Student: The target is the protein component of ribonuclease P, the enzyme that trims precursor tRNAs. What is the site like?

Tutor: It spans helices, strands and loops, mixing hydrophobic side chains with lysines and arginines. All structures and binding changes here are computed, not measured.

Student: The target sequence is: MLKPNVLRRKKDFSAIYNKGKSVGERYVVLFCRKNGLPYNRTAFLASKKVGNAVKRNRARRLMKESYRDLEADVDKGYDFIWIARNTIVNLKCADVKKSMEAASRKSGTLKKGRGQTGDRV

The starting binder, a nanobody, is: EVQLVESGGGLVQPGRSLTLSCAASGFDVDGNFMGWYRQAPGKQRELVAAIINEHITYADSVKGRFTISRDNAKNSIYLQMNSLRPEDTALYYCAAKVFTDSYAYDYWGQGTQVTVSS

The predicted pose of the binder on its target:
């Protein structure tokens, strides 16, 4: 059984890119969209611009670990695509988490009282 | 100044091919979200294909027939459209989401018409 909290289908990615919000931050890019489910789904992407396979795997791990710390503050019912920027290389989880929290605040996906909705698409 | 200039549209018969081009200036296509959108009369604008870094996405309706590509040296993206159908008739737009440290900015081209008709 595939895990339900992971984005896998290309049509789901297409829907997020087409109809979702996007936010740029120093170390990450976020695309997000409401999904109509009682839970969130995520994907963590790192391209060759980040570096070799070791650096790409580390970038994905940093974002995953930072998201686990952030997840309690994020509203449910969203699909998230997190994309590492090449500036993520050699950073630590705390730095990445701040960037991801800022992106979540700007996209309006934080729980009430955590930030305000502000986006430009 | 950011500009997106589409070309390559036209009138073609069903089953034929066209290649659309989009030349970008004022930002690098590499590292930013680049997409092809289309709008048929009376319909909402829809994403056809998109590329960001190595990630490519297609709408289900064009999968297997259309191919997006990026040429960083020419700062351009392309849409190869094969096996064209009448329902592909639309105004096709090049679009970009340009990411800075704090914002994502949307830019749109003027559009190029594709008409698929006998």
């Amino acid at each position: 059984m595939l895990k339900p909290n992971v984005l896998r289908r290309k049509k789901d990615f297409s829907a997020i890119y087409n109809k979702g919000k996007s936010v740029g931050e120093r170390y990450v890019v976020l695309f997000c969209r409401k999904n109509g489910l009682p839970y969130n789904r995520t994907a963590f992407l790192a391209s060759k611009k980040v570096g070799n396979a070791v650096k790409r795997n580390r970038a994905r791990r940093l974002m995953k670990e930072s998201y686990r710390d952030l997840e309690a503050d994020v509203d449910k019912g969203y699909d998230f695509i997190w994309i590492a920027r090449n500036t993520i290389v050699n950073l630590k989880c705390a730095d990445v988490k701040k960037s991801m929290e800022a992106a979540s605040r700007k996209s309006g996906t934080l729980k009430k009282g955590r930030g305000q909705t502000g986006d430009r698409v | 100044e950011v500009q997106l200039v589409e070309s390559g549209g036209g009138l073609v018969q069903p089953g034929r091919s066209l290649t659309l081009s989009c030349a970008a200036s004022g930002f690098d296509v590499d590292g930013n979200f680049m997409g092809w959108y289309r709008q048929a009369p009376g319909k909402q604008r829809e994403l056809v294909a998109a590329i960001i870094n190595e990630h490519i996405t297609y709408a289900d309706s064009v999968k297997g027939r259309f191919t997006i590509s990026r040429d960083n040296a020419k700062n351009s993206i392309y849409l190869q459209m094969n096996s064209l159908r009448p329902e592909d008739t639309a105004l096709y737009y090049c679009a970009a989401k340009v990411f800075t440290d704090s914002y994502a900015y949307d830019y749109w081209g003027q559009g190029t018409q594709v008409t698929v008709s006998s």

Numbering runs sequentially along each chain, not by an antibody scheme. The first step is D30I in CDR1, where the aspartate rests against target K49. Does this substitution tend to improve or spoil binding?

Tutor: It is predicted to do neither. Isoleucine also rests against that lysine, and the starting design remains the current lead.

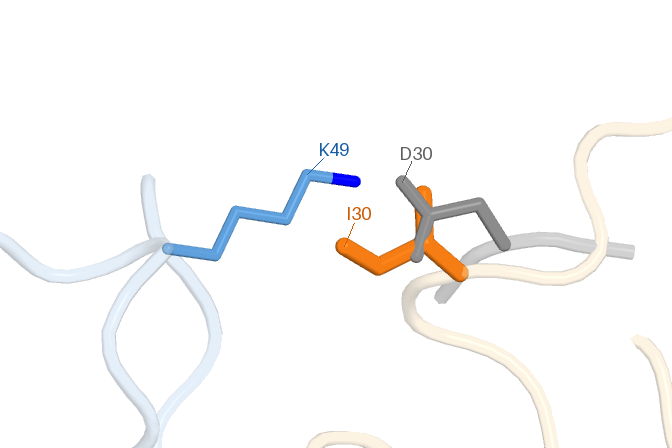
D30I beside target K49, with the old side chain gray, the new one orange and target residues blue. These views use one predicted model apiece and draw its polar contacts as dashes; the text counts only contacts that most of the models share.

Student: In CDR3, S102 has a backbone hydrogen bond to target K106. Does S102W strengthen binding?

Tutor: No, predicted binding stays about the same, so serine stays. Tryptophan keeps the bond, probably because a backbone contact depends little on the side chain.

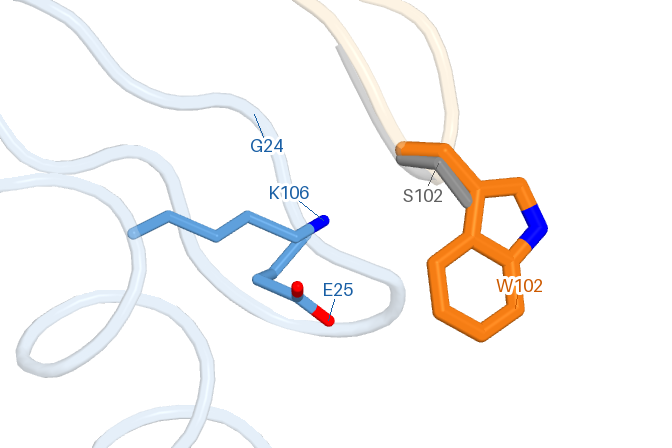
S102W with target G24, E25 and K106.

Student: The backbone of binder T100 hydrogen-bonds to target R85. Does T100E favour binding or disfavour it?

Tutor: It disfavours it in the predictions and is dropped. No reliable pose emerges, so contacts cannot explain why an acid fails so near an arginine.

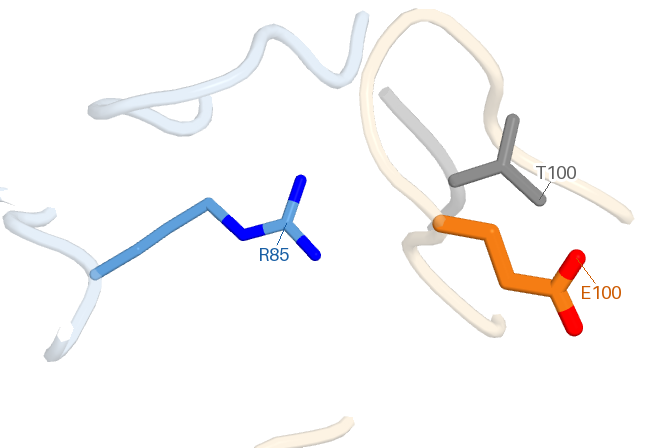
T100E with target R85.

Student: G31 in CDR1 only grazes target K49. Does G31D do anything to binding at all?

Tutor: Not really, it is predicted to be neutral and is not kept. The aspartate forms a salt bridge with that lysine, but the cost of shedding water may cancel the attraction.

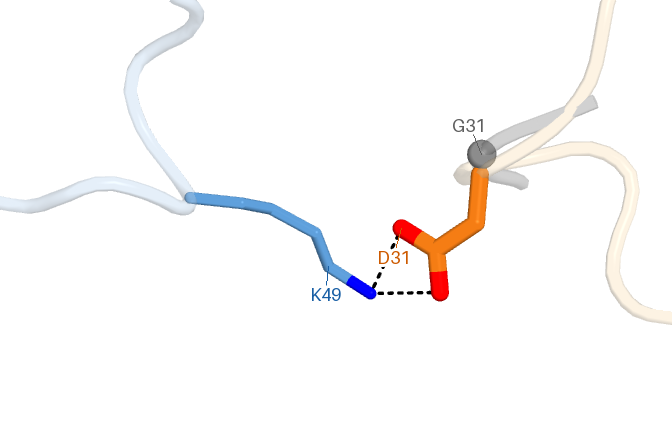
G31D with target K49.

Student: Y103 in CDR3 hardly reaches target G24. Does Y103N tend to improve or spoil binding?

Tutor: It tends to improve predicted binding, and this variant becomes the current lead. N103 makes a backbone-to-backbone hydrogen bond with target G24, perhaps because losing the ring lets the chains approach.

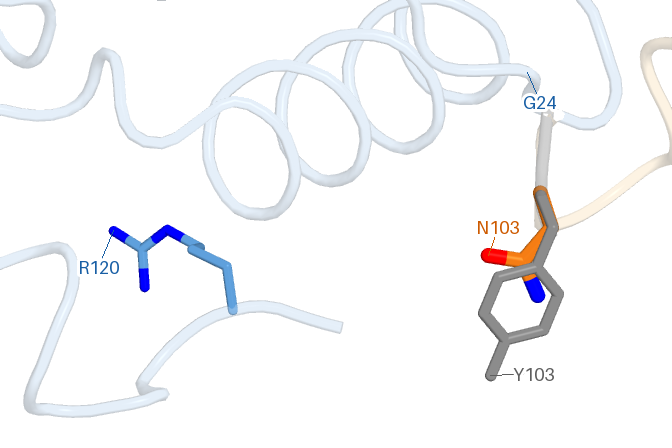
Y103N with target G24 and R120.

Student: F33 in CDR1 lies against target Y17 and F31, while the backbones of binder T100 and S102 bond to target R85 and K106. Does F33V/T100K/S102W strengthen binding?

Tutor: No, predicted binding gets far weaker, with no dependable pose, and the current lead stands. Lost aromatic packing or a lysine near target R85 could be responsible, but this step cannot separate the substitutions.

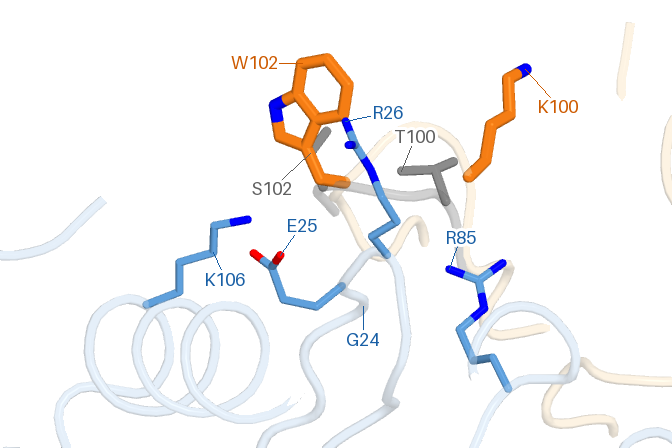
S102W and T100K laid onto the earlier design's pose, with target G24, E25, R26, R85 and K106.

Student: E54 in CDR2 contacts target S47 and K48 and hydrogen-bonds to that lysine's backbone. Does E54F favour binding or disfavour it?

Tutor: It disfavours modelled binding, so glutamate stays. Phenylalanine leans on target K48 and R56 without the hydrogen bond, and binder F99 loses contact with target G24. This basic patch probably prefers an acidic partner.

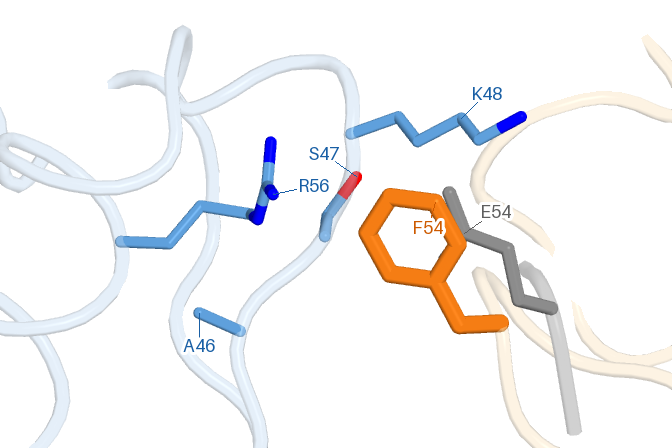
E54F with target A46, S47, K48 and R56.

Student: T57 in CDR2 sits against target Y17. Does T57A do anything to binding?

Tutor: Yes, it is predicted to strengthen it, and it joins Y103N in the current lead. Alanine touches target S14 and Y17. Binder L47 gains contact with that tyrosine, binder H55 hydrogen-bonds to it, and the backbone of binder Y58 bonds to target S14. A smaller side chain may let the target helix settle closer.

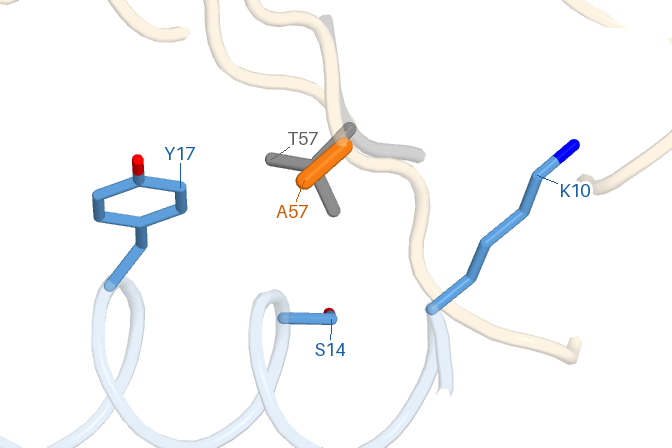
T57A with target K10, S14 and Y17.

Student: Next is D28T/H55F/A104S. D28 in CDR1 has no lasting target contact. H55 in CDR2 touches target F13, Y17 and L45, hydrogen-bonding to the tyrosine, and A104 in CDR3 skims target S22, V23 and G24. Does the combination tend to improve or spoil binding?

Tutor: It tends to improve computed binding, and all three enter the current lead. T28 still makes no stable contact, F55 lies against target L45, A46 and S47, and S104 hydrogen-bonds to the backbone of target S22. Framework Y37 gains a bond to the backbone of target Y17, while binder I52 loses contact with target F31. The new packing or bonds may help, but no substitution can take the credit alone.

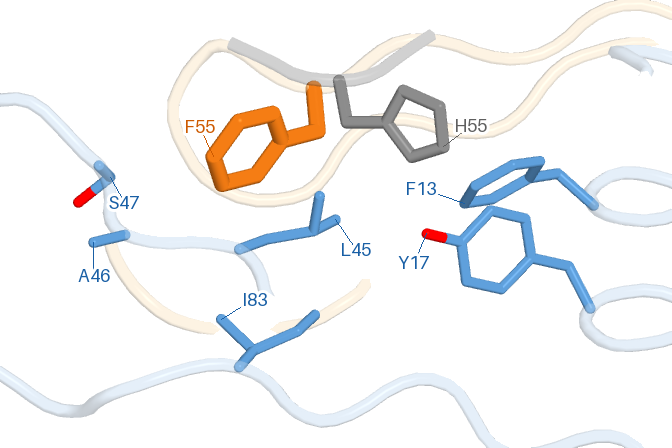
H55F with target F13, Y17, L45, A46, S47 and I83.

Student: Binder E54 still touches target S47 and K48 and bonds to the latter's backbone. Does E54Y strengthen binding?

Tutor: No, binding is expected to weaken, and glutamate stays. Tyrosine contacts target S47, K48 and K49 but lacks the hydrogen bond. Binder Y37 also loses its bond to target Y17, and binder N53 its contact with target S47. Again, ring packing seems a poor exchange for the acid.

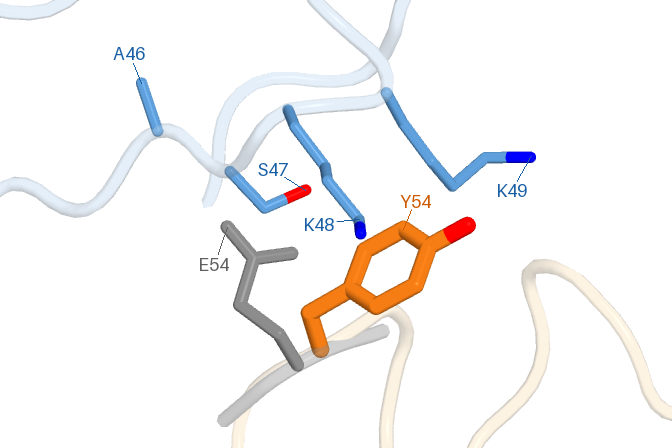
E54Y with target A46, S47, K48 and K49.

Student: Binder D30 now forms a salt bridge with target K49, binder E54 holds target S47 and K48, and binder N103 now only brushes target G24. Does D30N/E54W/N103L favour binding or disfavour it?

Tutor: It is predicted to disfavour it heavily and is discarded. There is no trustworthy pose to inspect. Removing acids beside a lysine-rich loop is a plausible cause, though N103L may contribute.

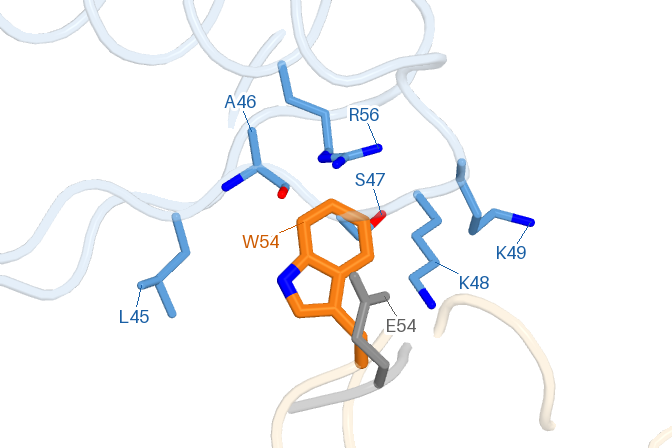
E54W laid onto the earlier design's pose, with target S47, K48, K49 and R56.

Student: F99 in CDR3 nestles against target S22, V23, G24, V29 and F31. Does F99L do anything to binding?

Tutor: Yes, it weakens predicted binding, so phenylalanine stays. Of those partners, leucine keeps only G24 and V29, though its backbone bonds to target R85. Binder D101 loses its salt bridge to that arginine, and binder S104 trades its hydrogen bond to target S22 for simple contact. Leucine probably cannot cover these strands as a flat ring does.

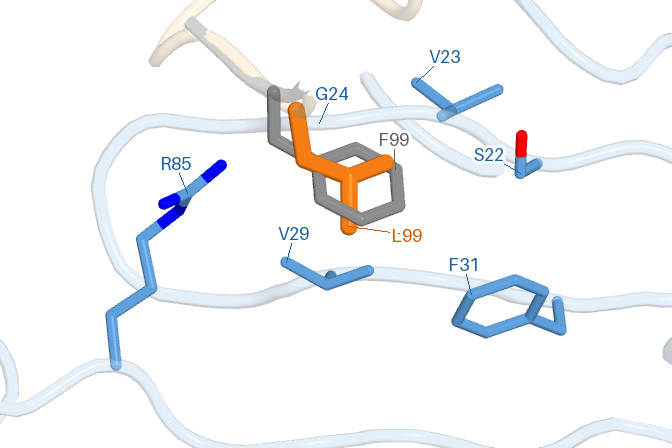
F99L with target S22, V23, G24, V29, F31 and R85.

Student: N53 in CDR2 touches target S47. Does N53Q strengthen binding?

Tutor: No, modelled binding stays about the same, and the current lead is unchanged. Glutamine hydrogen-bonds to target S47 and the backbone of target A84, and reaches target K49. The contacts do not explain the lack of gain.

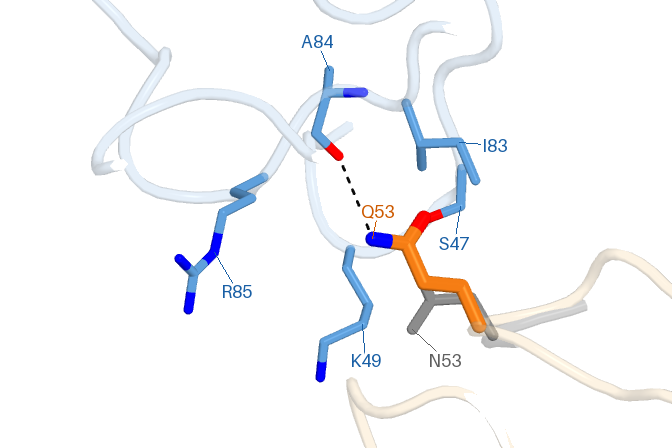
N53Q with target S47, K49, I83, A84 and R85.

Student: Back at binder F99, which covers the target strands around V23, V29 and F31, does F99I favour binding or disfavour it?

Tutor: It strongly disfavours predicted binding and is dropped. The binder cannot be placed with confidence, but a side chain branched close to the backbone may replace the ring even less well than leucine.

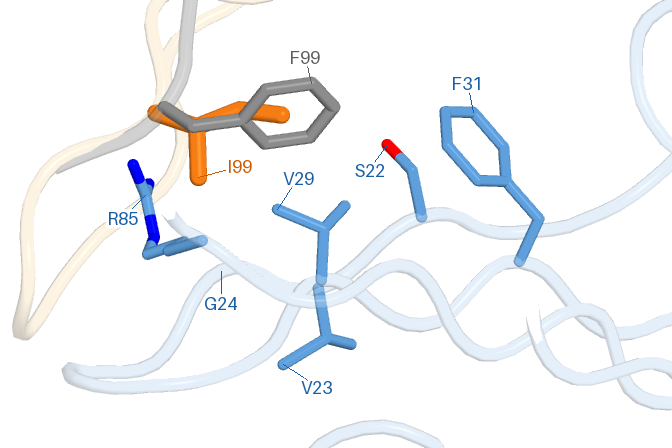
F99I with target S22, V23, G24, V29, F31 and R85.

Student: Y58 in CDR2 grazes target S14, the backbone of binder S102 bonds to target K106, and binder S104 bonds to the backbone of target S22. Does Y58R/S102Y/S104W do anything to binding?

Tutor: Yes, it is predicted to weaken it greatly, and none is kept. The pose is uncertain. Position 102 tolerates tryptophan in the starting design, so crowding at 104 or the new charge at 58 seems likelier, but neither is isolated.

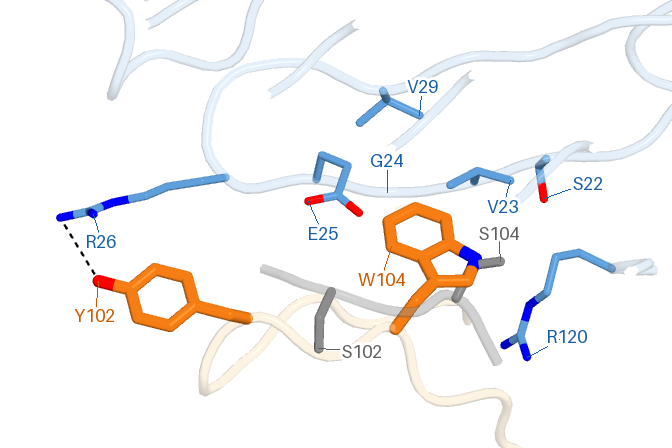
S104W and S102Y with target S22, V23, G24, E25 and R26.

Student: With binder N53 resting on target S47, does N53D tend to improve or spoil binding?

Tutor: It seems to do neither in the predictions, so asparagine stays. Aspartate keeps the contact and adds a hydrogen bond to that serine, which may merely replace one to water.

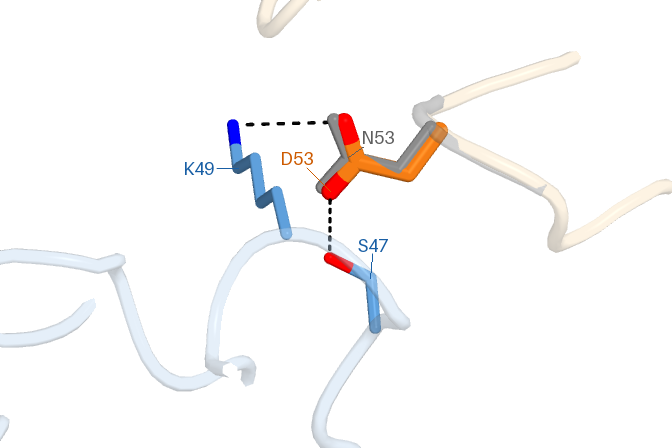
N53D with target S47 and K49.

Student: Which design ranks best overall?

Tutor: The one carrying D28T/H55F/T57A/Y103N/A104S, which has a confidently modelled interface and is predicted to bind far better than the start. Its sequence is: EVQLVESGGGLVQPGRSLTLSCAASGFTVDGNFMGWYRQAPGKQRELVAAIINEFIAYADSVKGRFTISRDNAKNSIYLQMNSLRPEDTALYYCAAKVFTDSNSYDYWGQGTQVTVSS

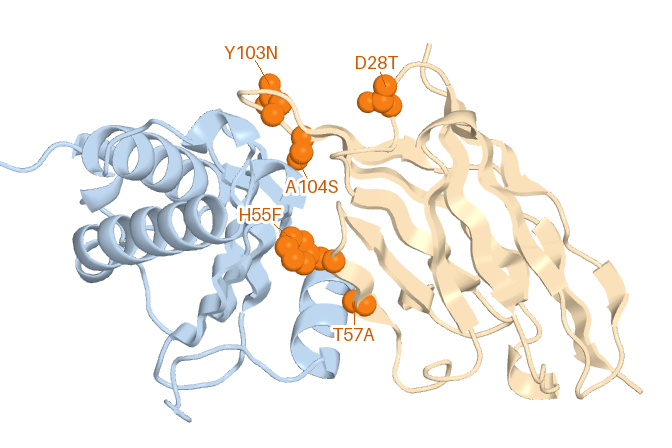
The whole final complex, with the target pale blue, the binder pale orange and side chains that differ from the start as orange spheres.

Student: What does this target want from a binder?

Tutor: The predictions favour aromatic packing edged by acids and backbone hydrogen bonds. Binder F99 covers the target strands, binder F33 meets target Y17 and F31, and binder F55 lies along target L45 to S47. The binder's acids E54, D30 and D101 face target K48, K49 and R85, respectively. Single substitutions best support phenylalanine at 99, glutamate at 54, a small alanine at 57 and asparagine over tyrosine at 103, whereas F55 and S104 are supported only as a group with T28.

They argue against leucine or isoleucine at binder position 99, aromatic rings at 54 and glutamate at 100. Extra polar contacts from binder positions 31 and 53 bring no predicted gain, so even on this basic surface, an acid's value seems to depend on where it sits.